# Minibinder swaps against a Methanobacterium DUF6884 domain-containing protein

The target is a DUF6884 domain-containing protein from Methanobacterium.

Target sequence: MKSLCIISCGKKKIWDENPEAGPVKAENLYTGSFTRKCIQYAKKSDFDSWCILSAKYGFLFPDEVVQGQYTECFHNKTSNPITLKNLFLQIKFKELDKCEKITILGGNYYTHMMKKLFSEKEVLNPLNGCKGIGHMMKKLNGLIDTASL

Starting binder: NDELDIIDKGLAFLRDELHKEIDPDKDEEAEDLFDAIFDALLEALLEMAKKNPKGIPKKDLMKAYRKVMKKHQ

All structures and effects described here come from computer prediction, and none has been checked by experiment.

## The target's H75 loop and H112

The first design combines I7->M and R15->E in binder helix 1, and predicted affinity is far lower. In the starting binder, our first template, I7 rests against the target's L84 and K116, while R15 lies along the target's F74 and H75 and hydrogen bonds to the F74 backbone. Glutamate cannot donate that bond, which may matter, but the variant has no reliable placement and either swap could be responsible.

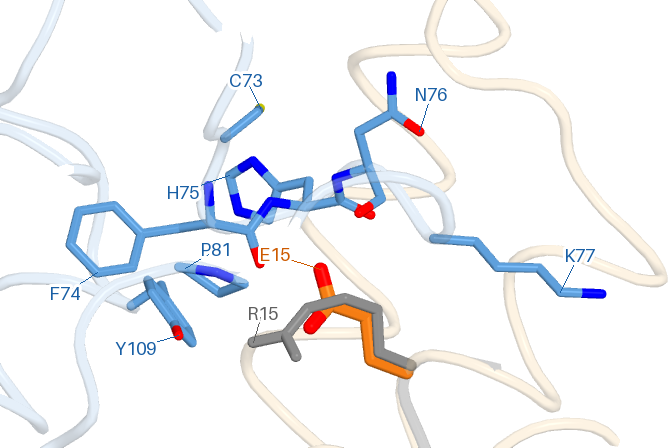
R15->E, with the variant laid onto the earlier pose near the target's F74 and H75, showing the old side chain in gray, the new one in orange and target residues in blue. Only one of the repeated predictions is pictured each time, with dashes for its possible hydrogen bonds; the text follows the consensus of the predictions, so the two can differ.

With E43->D in helix 2, the modelled interface deteriorates. E43 leans on the target's H112, which the shorter aspartate only grazes. Aspartate also holds its charge nearer the backbone and suits helices less well, so reach need not be the cause.

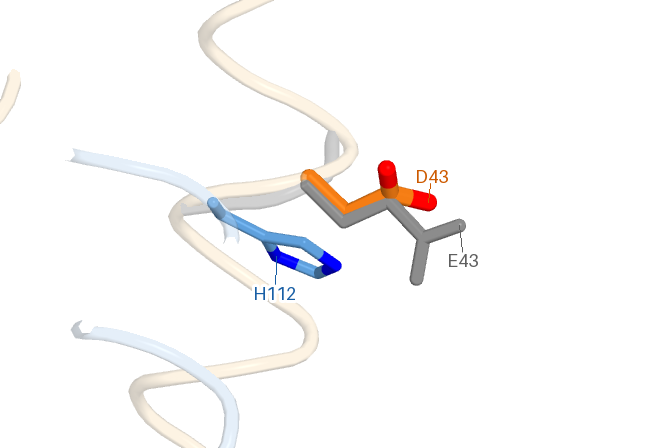
E43->D beside the target's H112.

Next come D39->G and L46->I, both in helix 2, and the predicted effect is strongly positive. D39 sits against the target's N108 and Y109, hydrogen bonding to H112 and the Y109 backbone, whereas glycine hardly meets this surface. I46 keeps leucine's contact with the target's K116 and adds H112. Binder L42 gains the target's M113, though R15 leaves F74.

Removing a partly buried carboxylate may let the helix settle closer, but neither swap is tested alone. Both enter the template.

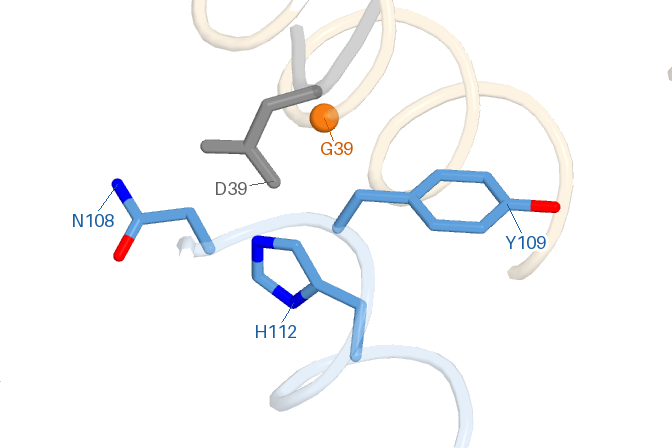
D39->G facing the target's N108, Y109 and H112.

Pairing R15->Y in helix 1 with D32->S in helix 2 gives a design that ranks far lower. R15, now against the target's H75 and P81, becomes a tyrosine that contacts H75, N76 and K77 and hydrogen bonds to N76. Binder H19 meanwhile loses its backbone bonds to that same loop, so tyrosine may be displacing it. Serine also gives up D32's contact with the target's G132 and its bond to the I133 backbone, merely brushing those residues.

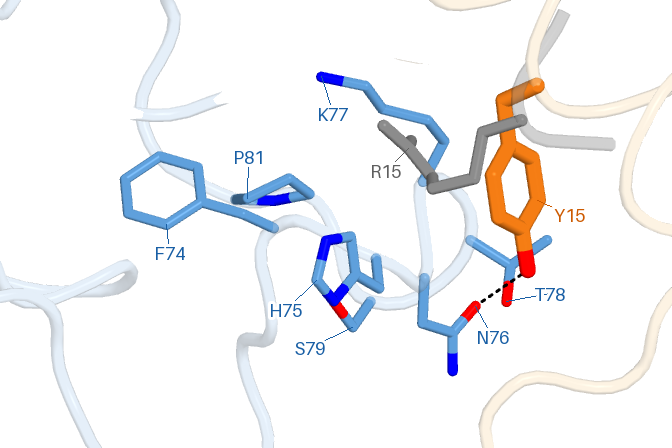
R15->Y along the target's loop from F74 to P81.

## The target's K85, K11 and Y109

D5->N and D8->W in helix 1 make the modelled interface deteriorate sharply, leaving no dependable pose. In the template, D5 forms a salt bridge with the target's K85, and D8 tucks against T83 and L84, hydrogen bonding to the L84 and K85 backbone. A small carboxylate suits the exposed amides at the start of a target helix. Tryptophan cannot accept those bonds and asparagine lacks the charge for a salt bridge, so both plausibly contribute.

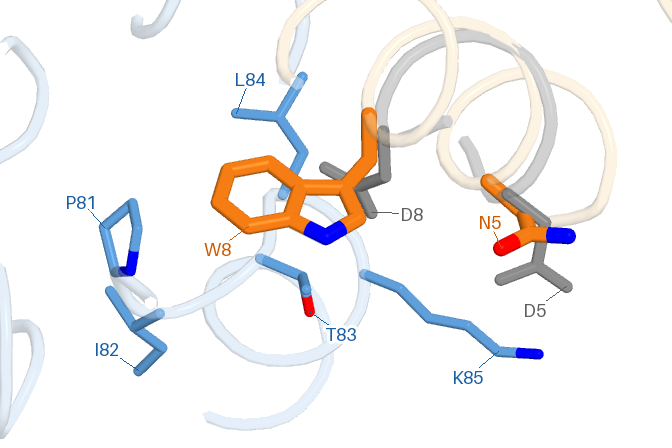
D8->W and D5->N, with the variant laid onto the earlier pose near the target's T83, L84 and K85.

For E31->Y with A36->D in helix 2, predicted affinity is higher. Position 31 trades a salt bridge with the target's K11 for ring contact with H75. A36 has no consistent partner, while D36 hydrogen bonds through its backbone to the target's N108. Binder D35 also gains the target's G107 and the N108 backbone, although I7 leaves K116 and I46 leaves H112.

This end of the helix may be better seated, through either swap or both. The pair joins the template.

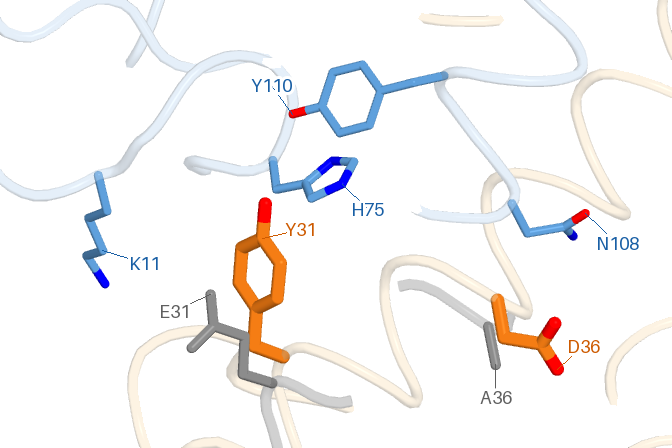
E31->Y and A36->D near the target's K11, H75, N108 and Y110.

L33->E in helix 2 leaves the ranking essentially unchanged. Neither side chain makes lasting contact with the target, which probably explains why the added charge is tolerated. The template keeps leucine.

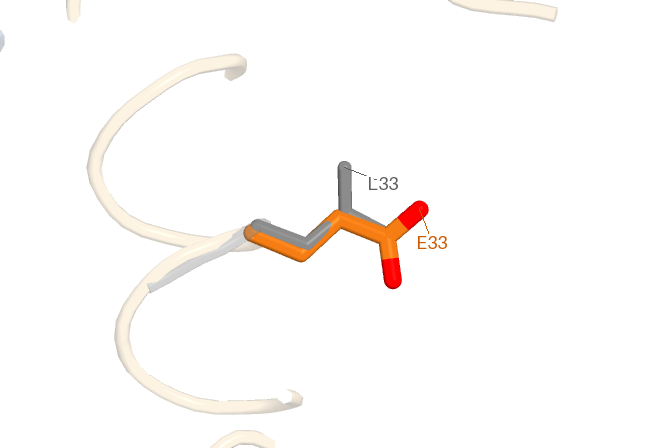
L33->E, with no target residue near enough to draw.

When L11->M in helix 1 accompanies E43->D in helix 2, the predicted effect is negative. L11 nestles against the target's L84 and Y109, but methionine only skims Y109. D43 stays against the target's H112 this time, and binder D36 gains a hydrogen bond to N108. Looser hydrophobic packing may hurt, but E43->D already ranks lower by itself, so methionine's share is unclear.

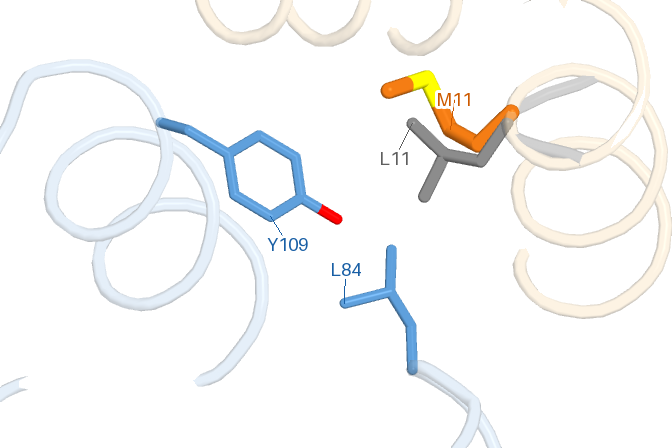
L11->M beside the target's L84 and Y109.

Predicted affinity holds steady with E28->D in helix 2. Both residues contact the target's I133, and D28 adds a salt bridge to K11 just as binder D25 loses its own. One acid seems simply to replace another at that lysine, and the swap is not kept.

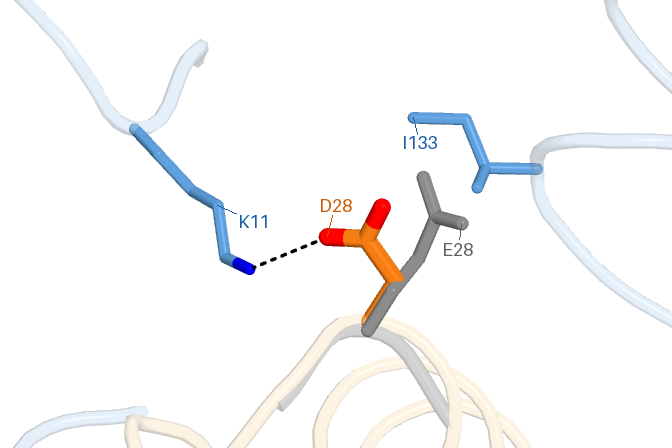
E28->D near the target's K11 and I133.

A design carrying L11->Y in helix 1 and L42->A in helix 2 ranks much lower. Tyrosine retains leucine's contacts with the target's L84 and Y109. Alanine reaches only Y109, whereas L42 spans the target's Y109, H112 and M113. An underfilled hydrophobic patch is a likely cause, though the bulkier tyrosine may contribute, and contacts also shift around the target's H75 loop and N108.

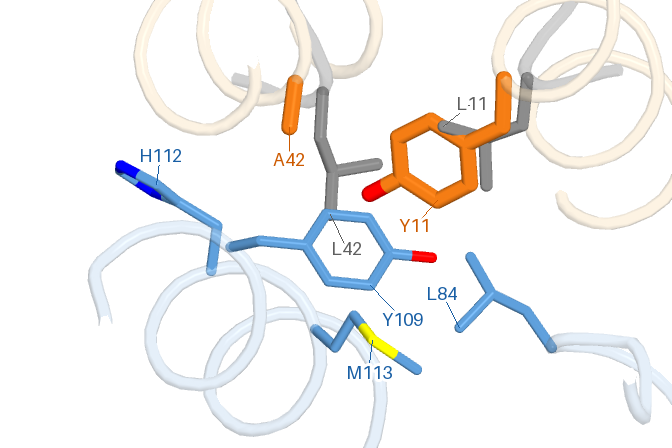
L42->A and L11->Y among the target's L84, Y109, H112 and M113.

## Around the target's K116 and H112

E3->D in helix 1 has a neutral predicted effect. The shorter acid preserves the salt bridge with the target's K116, suggesting that length matters little here. Binder N1 and I7 pick up contacts with the target's F88 and K116, respectively, to no evident benefit, so E3 stays.

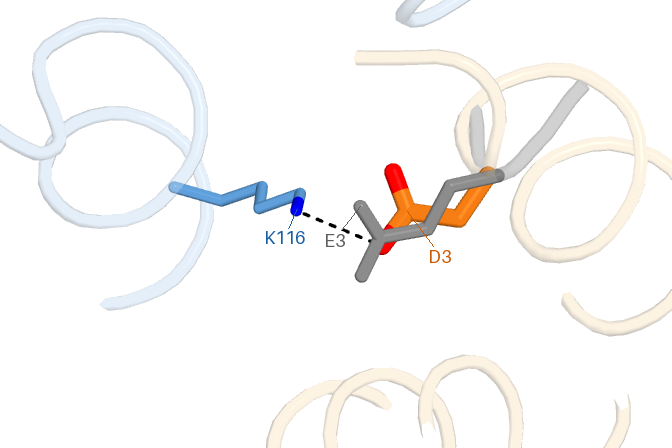
E3->D beside the target's K116.

The modelled interface deteriorates with I46->W in helix 2. Both side chains lie against the target's K116, so the contacts do not explain the drop. The large indole may just be an awkward fit, since it finds no additional partner.

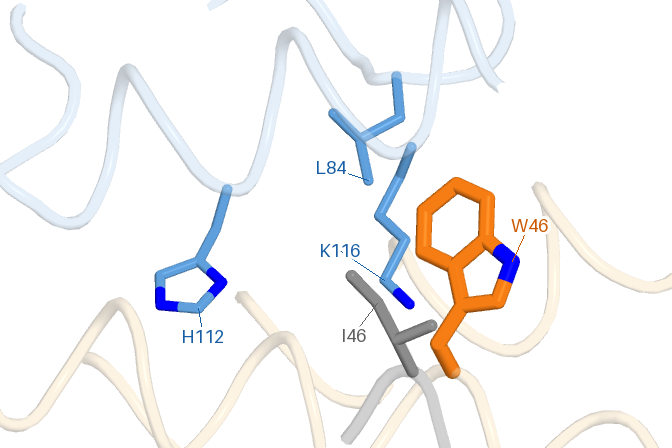
I46->W near the target's L84, H112 and K116.

With E3->W in helix 1, predicted affinity is far lower. The salt bridge to the target's K116 disappears, and tryptophan finds no stable contact in its place. Binder F38 also comes away from the target's H75, hinting at a wider shift. Given that aspartate is tolerated, the position appears to favor a negative charge.

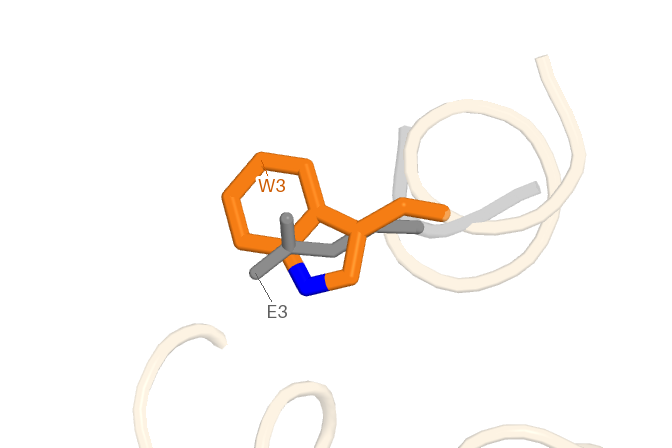
E3->W, with the old binder laid onto the new pose and no target residue near enough to draw.

Swapping H19->I in helix 1 along with E43->K in helix 2 has a strongly negative predicted effect, and the binder's placement becomes uncertain. H19 normally contacts the target's N76 and K77 and hydrogen bonds to the H75 and K77 backbone, which isoleucine's side chain cannot do. Lysine would put a positive charge by the target's H112, not far from K116. Either could be disruptive.

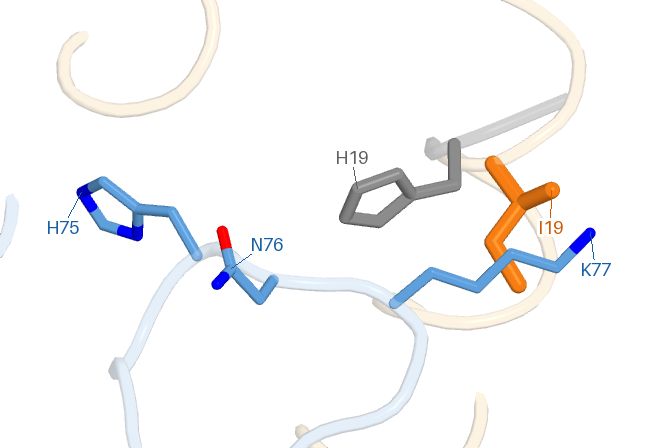
H19->I, with the variant laid onto the earlier pose by the target's H75, N76 and K77.

E43->A in helix 2 ranks level with the template and is not adopted. Alanine still meets the target's H112, so glutamate's charge and length appear dispensable. This suggests that the earlier aspartate result reflects poor helix preference or a badly placed charge.

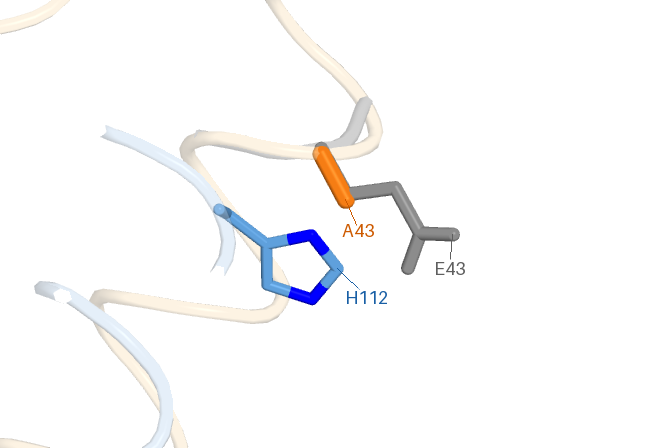
E43->A beside the target's H112.

## Around the target's H75 and N108

Y31->H together with F34->T, both in helix 2, gives lower predicted affinity. Y31 and F34 both rest on the target's H75. Histidine moves over to the target's K11, while threonine keeps the H75 contact with a much smaller side chain. Binder D35 gains contact with H75, but H19, D32 and D36 lose interactions with the target's K77, G132 and N108, respectively. Reduced aromatic cover around H75 is a reasonable explanation for the pair.

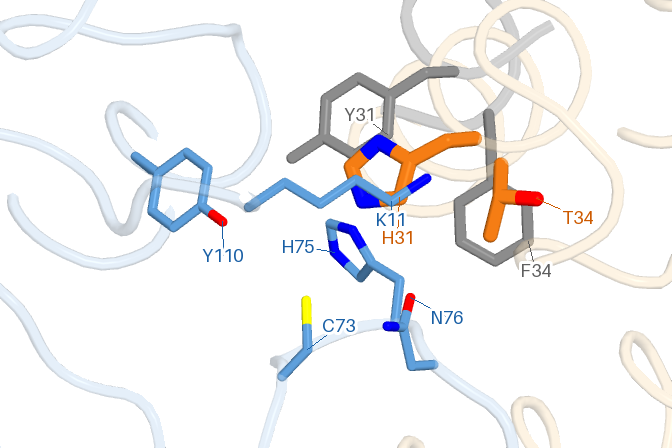
Y31->H and F34->T near the target's K11, H75, N76 and Y110.

With A12->P in helix 1, the modelled interface improves. Neither residue stays in contact with the target, so the effect is presumably indirect. Binder R15 leaves the target's P81, settles against N76 and hydrogen bonds to the N76 and S79 backbone, while L11 loses the target's L84. Proline often bends a helix and may reposition the arginine this way. It goes into the template.

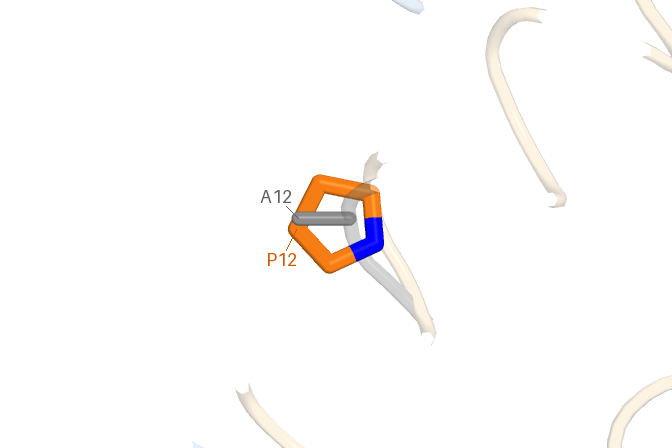
A12->P, with no target residue near enough to draw.

A40->Q in helix 2 makes no real difference to predicted affinity. Both residues sit at the fringe of the target's N108, and a new hydrogen bond from binder D36 to N108 brings no clear gain. Alanine stays.

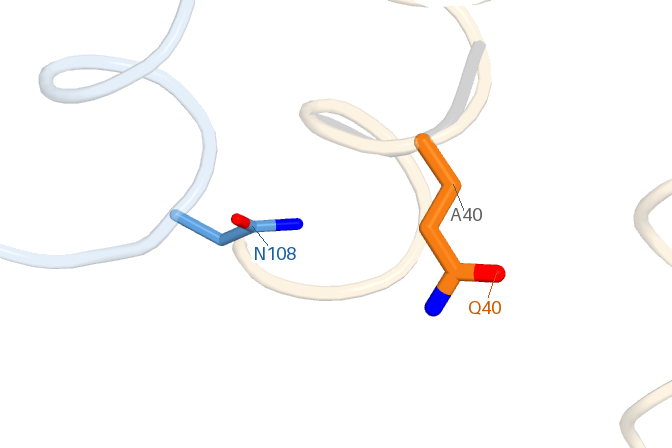
A40->Q near the target's N108.

The predicted effect of Y31->F in helix 2 is neutral. Phenylalanine lies against the target's H75 just as tyrosine does, implying that the hydroxyl adds little. The template keeps Y31.

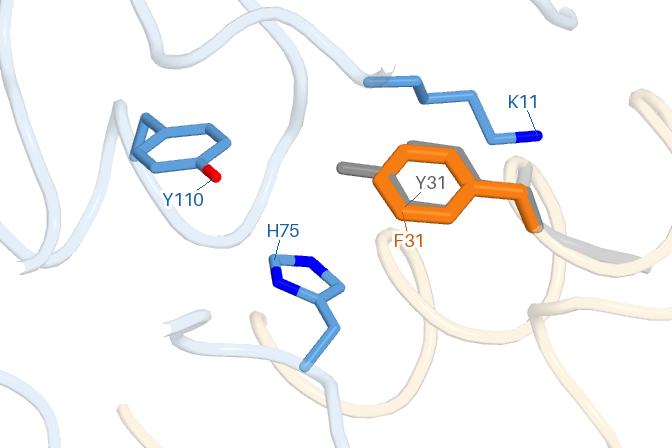
Y31->F among the target's K11, H75 and Y110.

## The interface as a whole

The best design carries A12->P, E31->Y, A36->D, D39->G and L46->I. It ranks far higher than the starting binder, and its interface is predicted with confidence.

Final binder: NDELDIIDKGLPFLRDELHKEIDPDKDEEAYDLFDDIFGALLEALIEMAKKNPKGIPKKDLMKAYRKVMKKHQ

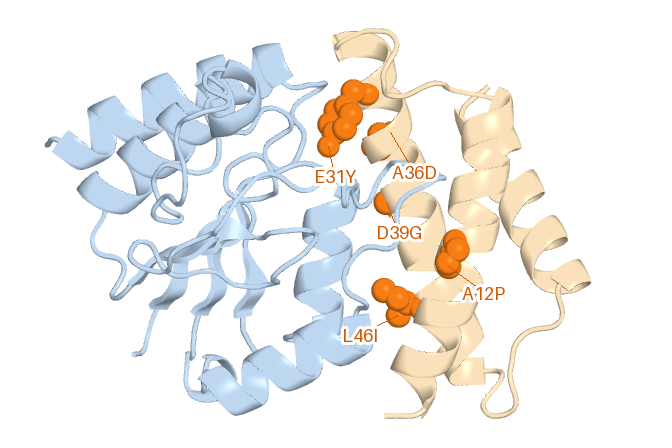
The whole final complex, with the target in pale blue, the binder in pale orange and side chains that differ from the start as orange spheres.

On binder helix 1, the predictions favor an acid at position 3 for the target's K116, the clearest single-position requirement. They also support keeping D5 for the target's K85 and D8 for the L84 and K85 backbone, though these are only changed together. Binder L4 covers the target's L84, K85, F88 and K116 but is never varied. The target's loop from H75 to S79 offers backbone hydrogen bonds to R15 and H19, with R15 apparently helped by P12.

On helix 2, the predictions favor aromatic rings at 31 and 34 around the target's H75, alongside F38, and a leucine at 42 across Y109, H112 and M113. Binder D32, D35 and D36 supply hydrogen bonds around the target's I133, H75 and N108. Glycine at 39 with isoleucine at 46 is the preferred pairing near the target's H112 and K116. Positions 33 and 40 tolerate the polar swaps tried, 28 takes either acid, and 43 takes glutamate or alanine.

The predictions argue against tryptophan at 3 or 46 and aspartate at 43. On the weaker evidence of paired swaps, they also discourage shrinking L42 or F34 and replacing the residues that bond to the target's backbone at 8, 15, 19 and 32.